Interviewer: What is the target?

Designer: ZapA, a cell division protein from Gammaproteobacteria. The binder is an antibody Fv, with heavy (HC) and light (LC) chains each numbered sequentially.

Interviewer: Here is the target sequence: MEKSKVDINILGQDVSVMCTDDEKRILLKSRDRIVAEAEKVKEQTKNVGHDYFLVLVLLNIAGSDIKNQIKLDELSSVEKSLDIINEKIEEALK

And the starting design: VH: QVKLVESGGGVVQPGRSLRLSCEASGFEYDDNGMHWVRQAPGKGLEWVAVIYWVSDVKYYADSVKGRFTISRDNSKNTVFMQMDSLRAEDTAVYYCHRLLLIDGQWYSYWGQGTLVTVSS VL: DIQMTQSPSTLSASVGDRVTITCRASQSILKSLAWYQQKAGKAPKLLIYKASSLQSGVPSRFSGSGSETDFTLTISSLQPDDVATYYCQQHFLAPYTFGQGTKVEIK

Co-folded model of the target and the binder:
Amino acid sequence: MEKSKVDINILGQDVSVMCTDDEKRILLKSRDRIVAEAEKVKEQTKNVGHDYFLVLVLLNIAGSDIKNQIKLDELSSVEKSLDIINEKIEEALK
Amino acid sequence: QVKLVESGGGVVQPGRSLRLSCEASGFEYDDNGMHWVRQAPGKGLEWVAVIYWVSDVKYYADSVKGRFTISRDNSKNTVFMQMDSLRAEDTAVYYCHRLLLIDGQWYSYWGQGTLVTVSS
Amino acid sequence: DIQMTQSPSTLSASVGDRVTITCRASQSILKSLAWYQQKAGKAPKLLIYKASSLQSGVPSRFSGSGSETDFTLTISSLQPDDVATYYCQQHFLAPYTFGQGTKVEIK
């Protein structure tokens, strides 16, 4: 897995990161997501400080991540239940 | 070396459509957005649209929302702009513009522009 | 949308004069501002990025300053080659709006 340097600008900040090709795809999607979340709040925050604006963007992204993690945990629980059922079926067929 | 070439301009009647192309060479398409910028005769620059490579994220100026659609074909190194329901105020030279960040330095590349004229 | 207001709209000065063009954003854009030069019949050319960083190959008589909402492009000693229209553009949030332009002429 070779890494190369990726330069991107996110909300006025130049960022340089060493990435594999797979990590580059995630990085670019992350940049695009950050910009999209910033667009959602810009009109509501035009008269607040830049730090507060960034905190709101971070809260939106972190909140979404928490909701996604809860959903993944629910799906993992279903998967474990299905594995147990399959094991019981296989034992009953012996 | 980076080169951008626009094509697809012409003379059309109001309400008709045109499709612009911007063919690019000499750089990778996954790093930054590709923009369309237009300039009406004797007027200033107006930003029109951008498309980003990894996500299907697109932004448009209010003056063209719902009428213009930006898209791309990475296998052909080409960005397109479909312009529907054209109006007289859409008459302009259309530029494609790429702004690249390499090692903390910014590089700006423009095509030579393609003229779109919307008239009866 | 972030509005960019340039002044003056036109400017007439003598060779050797110090020229100042201003650009104001309707909200903070940090230092995410570029200045372009456009000569008649040509595509624009980037002069300044990140408010104050001079693009490679641009004469050192050009400089930029400012942050947040108030920005300035300065030509320390106007030359005949500097006759052009100058535009600011914010690169902070889409739509990435331009100022209306400043036409610079020699008296």

What is the site like?

Designer: It spans strands, helices and loops, mixing charged target residues such as Asp14, Arg31 and Asp32 with nonpolar ones such as Leu11, Leu28 and Phe53. All structures and outcomes here are computed predictions about the interface, not measurements. Each trial is compared with the reference, the best design so far, initially the starting one.

Interviewer: What does HC S55D do?

Designer: The prediction is essentially unchanged. This adds a negative charge to CDR-H2, but neither version has a reliable placement on the target, so there are no contacts to interpret.

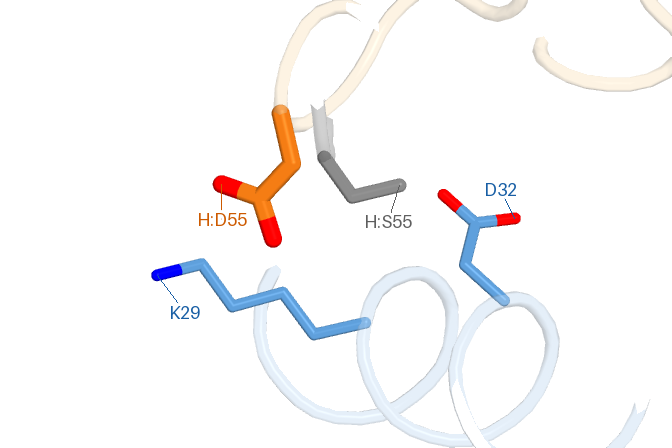
HC S55D near target Lys29 and Asp32, with the old side chain gray, the new one orange and target residues blue. The close-ups each come from a single predicted structure, whose polar contacts are dashed; the description keeps to bonds found in a majority of the models.

Interviewer: And HC Y52W/D103V?

Designer: A predicted loss. The pair enlarges an aromatic ring in CDR-H2 and removes a charge from CDR-H3. With the pose still uncertain, neither edit can be singled out.

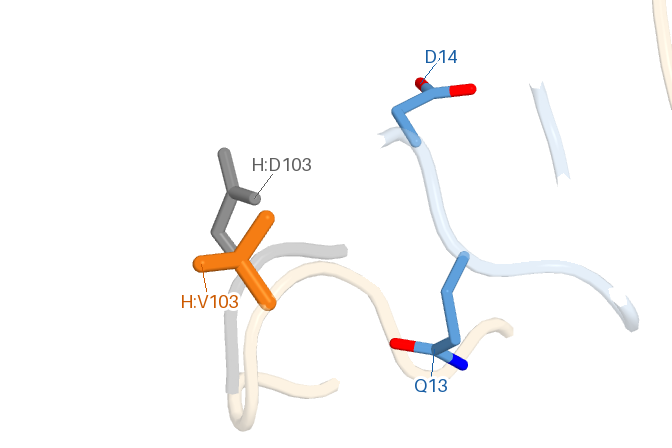
HC D103V near target Gln13 and Asp14, with the old binder laid onto the new pose.

Interviewer: How about HC L101R/W106L?

Designer: That also gives a predicted loss. In CDR-H3, a nonpolar side chain becomes charged and a large ring gives way to leucine. No dependable pose emerges to explain the result.

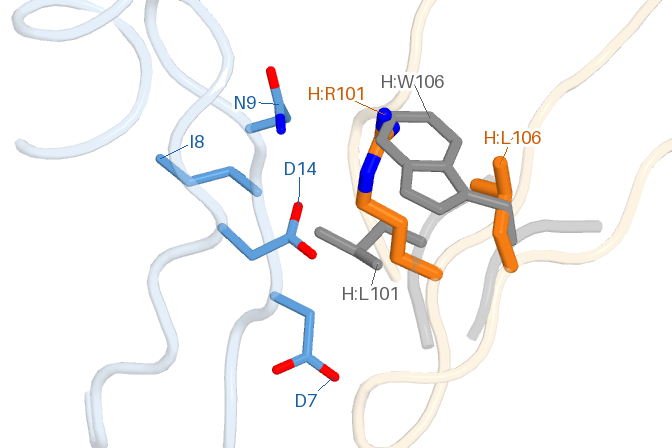
HC L101R/W106L with target Asp7, Ile8, Asn9 and Asp14.

Interviewer: What happens with HC Y59T?

Designer: No appreciable change is predicted. The CDR-H2 tyrosine has no trustworthy placement, and the smaller threonine makes no consistent contact with the target.

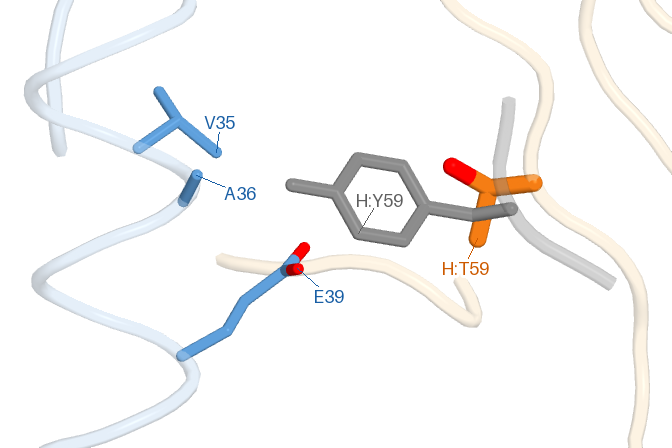
HC Y59T near target Val35, Ala36 and Glu39.

Interviewer: And HC Y59R, at the same position?

Designer: It comes out level too. The long, positive arginine lies against target Glu39 and forms a salt bridge, but a plausible charge pair need not improve the whole interface. The starting design remains the reference.

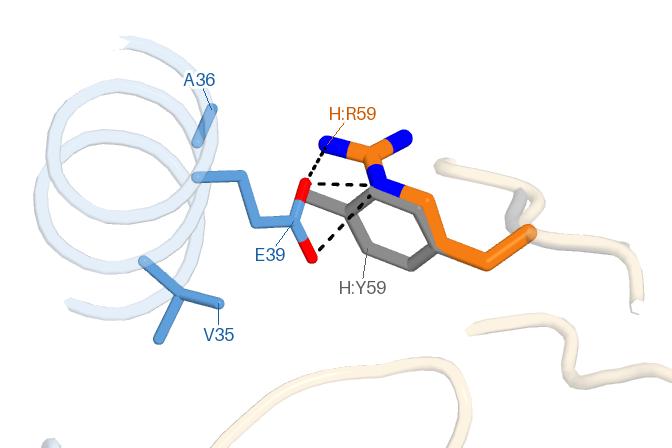
HC Y59R near target Val35, Ala36 and Glu39.

Interviewer: What about HC Y52R with LC L30S?

Designer: A predicted gain, and both edits enter the reference. Where the pose was uncertain, HC Arg52 in CDR-H2 now forms a salt bridge with target Asp32, despite the nearby positive charge of target Arg31. LC Ser30, in CDR-L1, rests against target His50. Charge pairing and a smaller side chain could each help, but their effects are not separated.

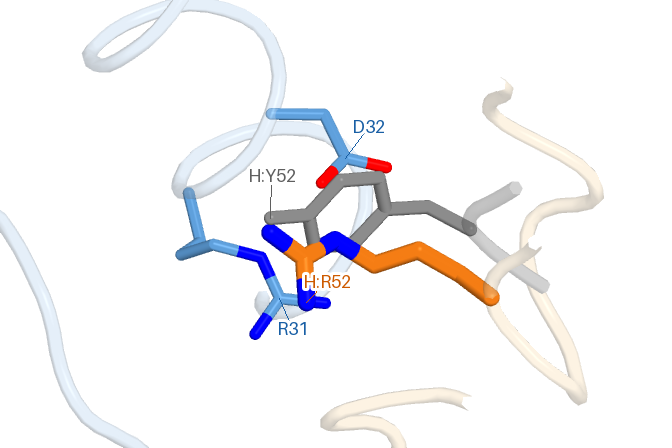
HC Y52R with target Arg31 and Asp32.

Interviewer: How does HC S55T fare?

Designer: It brings a predicted gain and is kept. HC Ser55 hydrogen-bonds to target Asp32. Threonine preserves that bond and adds packing against target Leu28 and Asp32. Its extra methyl group probably fills space while the hydroxyl keeps its partner.

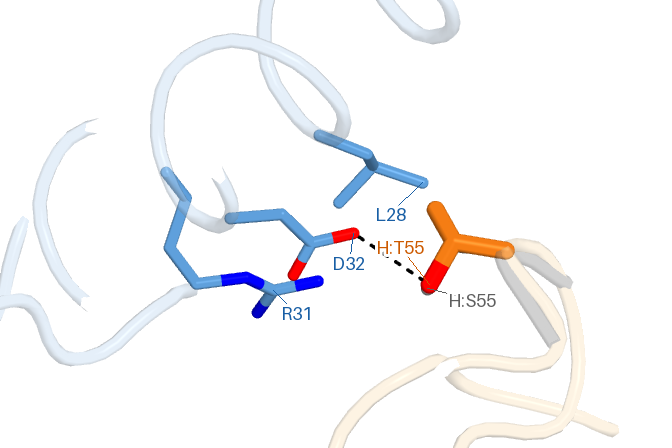
HC S55T with target Leu28, Arg31 and Asp32.

Interviewer: What comes of LC Q27W?

Designer: The result is a predicted gain, carried into the reference. The CDR-L1 glutamine touches only target Lys42, whereas tryptophan spreads across Lys42, Thr45, Lys46, Asn47 and Phe53. A broad ring plausibly suits that aromatic neighbor and the lysines' hydrocarbon stems.

Interviewer: Does anything else shift?

Designer: LC Ser28 gains a backbone hydrogen bond to target Asn47 and contact with Gly49. LC Asp1 is no longer close to the like-charged target Glu43, and LC Leu93 loses contact with target Ala38 and Lys42. Some of the benefit may come from this resettling.

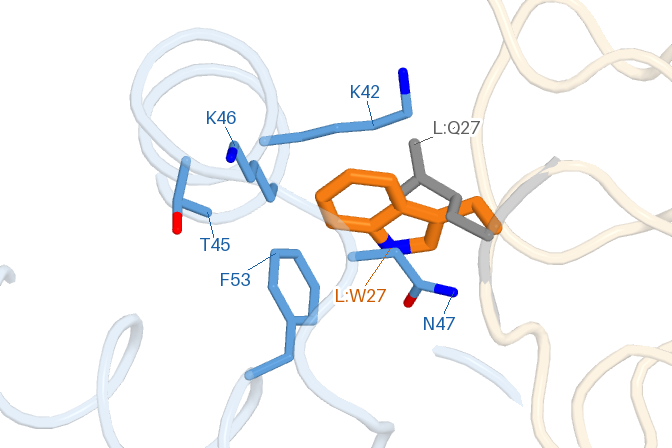
LC Q27W with target Lys42, Thr45, Lys46, Asn47 and Phe53.

Interviewer: And its neighbor, LC S28D?

Designer: The prediction hardly moves, so serine stays. Aspartate keeps the contacts with target Asn47 and Gly49, and also touches His50 and hydrogen-bonds to its backbone. The cost of stripping water from a charged group may cancel that addition.

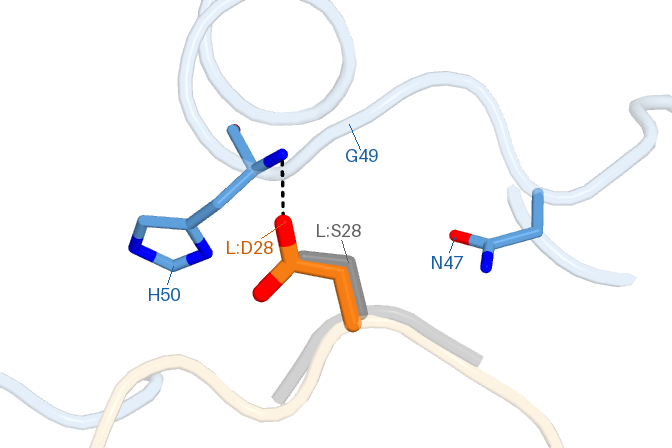
LC S28D with target Asn47, Gly49 and His50.

Interviewer: What does LC S32D do?

Designer: Neither a gain nor a loss is predicted. This CDR-L1 serine only grazes target Leu11 and Gly12. Aspartate hydrogen-bonds to target Asn9 and the Gly12 backbone, and LC Lys50 gains contacts with target Gly12 and Asp14. However, the new charge sits near target Asp14, and HC Asp31 is now near target Asp32. Repulsion may offset the new bonds.

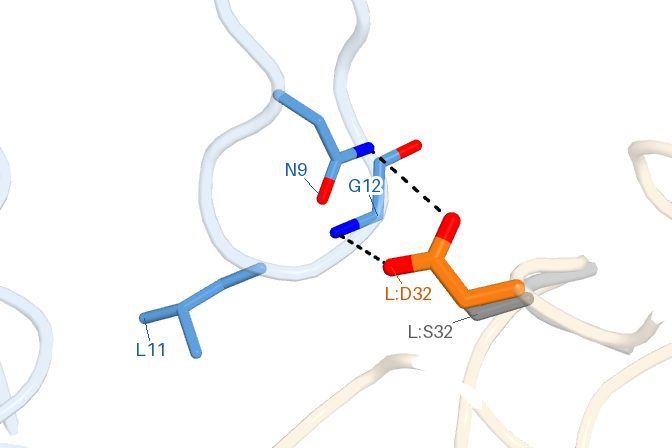
LC S32D with target Asn9, Leu11 and Gly12.

Interviewer: How about HC L101H?

Designer: It is predicted to roughly match the reference. Leucine lies against target Asp7, Ile8 and Asp14, while histidine touches Asn9 and hydrogen-bonds to Asp14. HC Trp106 loses its packing on those last two, and HC Asp31 again approaches target Asp32. This looks like an even exchange of contacts, and leucine is retained.

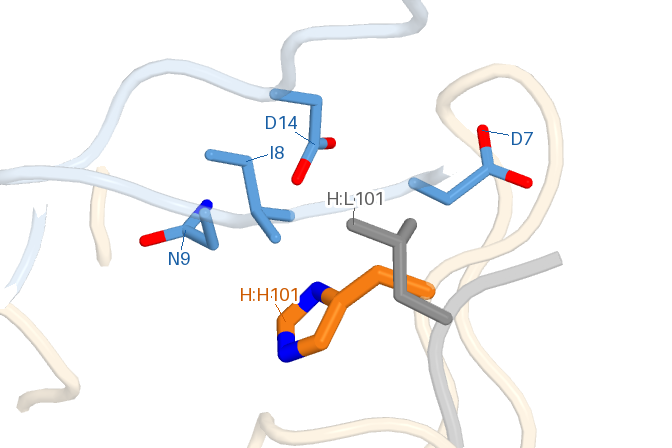
HC L101H with target Asp7, Ile8, Asn9 and Asp14.

Interviewer: And HC D103S with LC F92L?

Designer: Together they leave the prediction about where it is. At HC position 103, serine replaces a salt bridge to target Lys5 with a hydrogen bond, keeps the backbone bond to target Asp7, and removes the like charge beside it. In CDR-L3, Phe92 touches target Leu11, His50 and Phe53, but leucine reaches only Leu11. Neither edit is adopted.

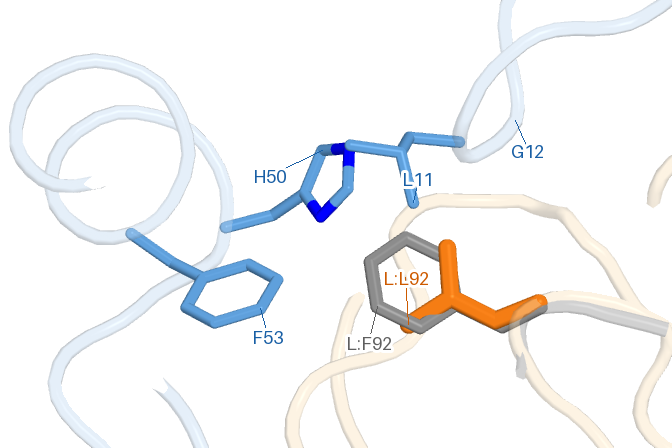
LC F92L, from the paired trial, with target Leu11, Gly12, His50 and Phe53.

Interviewer: What about LC F92L alone?

Designer: Again, no real change is predicted, and phenylalanine stays. Leucine touches target Leu11 and His50 but misses Phe53, so that aromatic contact appears dispensable. It also suggests HC D103S is roughly neutral in the pair.

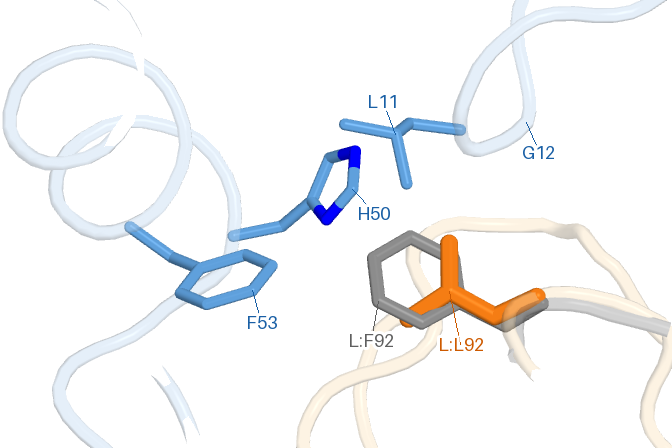
LC F92L with target Leu11, Gly12, His50 and Phe53.

Interviewer: What happens with LC L93V?

Designer: A large predicted loss, so leucine is kept. This CDR-L3 residue sits against target Leu11, whereas valine touches Lys42 instead. Being shorter and branched nearer the backbone, valine probably cannot maintain the nonpolar fit, though one contact may not explain so large a drop.

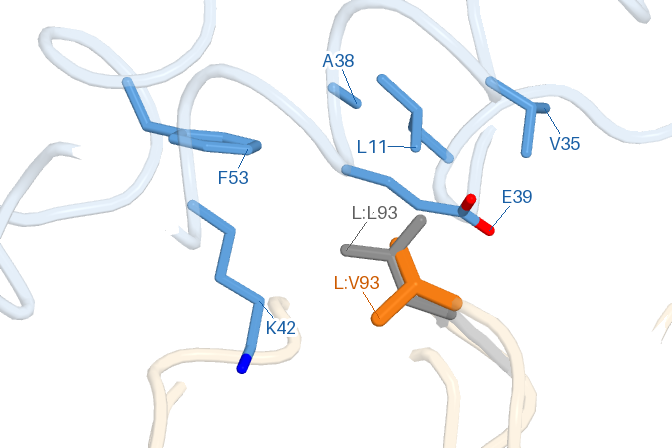
LC L93V with target Leu11, Val35, Ala38, Glu39, Lys42 and Phe53.

Interviewer: And HC N32D?

Designer: The predicted outcome is about even. The CDR-H1 asparagine just brushes target Asn9, and aspartate finds no stable partner. HC Trp106 loses its packing on target Asp14, with little apparent cost. The reference stands.

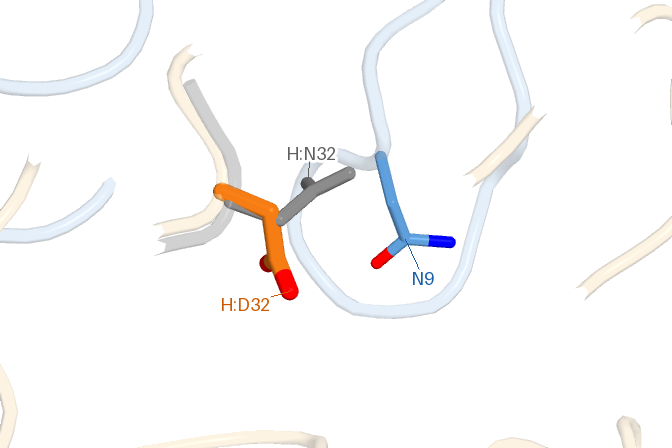
HC N32D near target Asn9.

Interviewer: Which design is best overall?

Designer: The one carrying HC Y52R/S55T and LC Q27W/L30S. It shows a large predicted gain over the start, with a confidently modelled interface.

Its sequence is: VH: QVKLVESGGGVVQPGRSLRLSCEASGFEYDDNGMHWVRQAPGKGLEWVAVIRWVTDVKYYADSVKGRFTISRDNSKNTVFMQMDSLRAEDTAVYYCHRLLLIDGQWYSYWGQGTLVTVSS VL: DIQMTQSPSTLSASVGDRVTITCRASWSISKSLAWYQQKAGKAPKLLIYKASSLQSGVPSRFSGSGSETDFTLTISSLQPDDVATYYCQQHFLAPYTFGQGTKVEIK

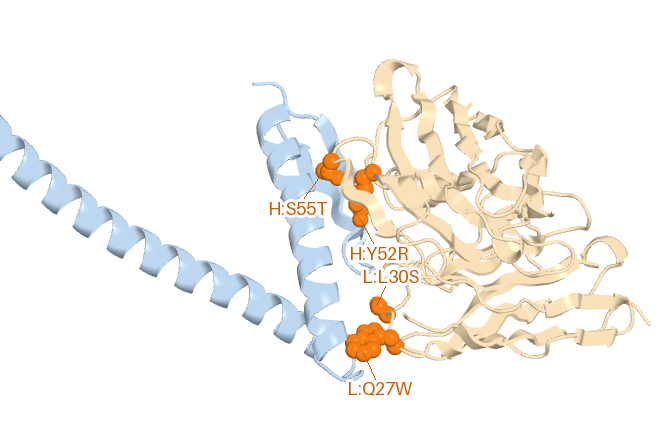
The final complex, with the target pale blue, the binder pale orange and side chains that differ from the start as orange spheres.

Interviewer: What does this target want from a binder?

Designer: The predictions favor a broad aromatic at LC 27, over target Lys42, Phe53 and the loop between them, and leucine at LC 93, against target Leu11. At HC 55 they favor threonine, bonding to target Asp32 while touching Leu28. A positive HC Arg52 beside target Asp32 and a small LC Ser30 beside His50 are supported only as a pair.

The model also places HC Leu101 and Trp106 on the target strands, with salt bridges from HC Asp31 to target Arg31, HC Asp103 to target Lys5, and LC Lys50 to target Asp14. LC 92 accepts either phenylalanine or leucine.

The predictions argue most strongly against shortening LC Leu93 to valine. They also disfavor HC Y52W/D103V and HC L101R/W106L, though only as pairs in the uncertain starting design. Extra aspartates in CDR-L1 or CDR-H1 bring no predicted gain, even where they add hydrogen bonds.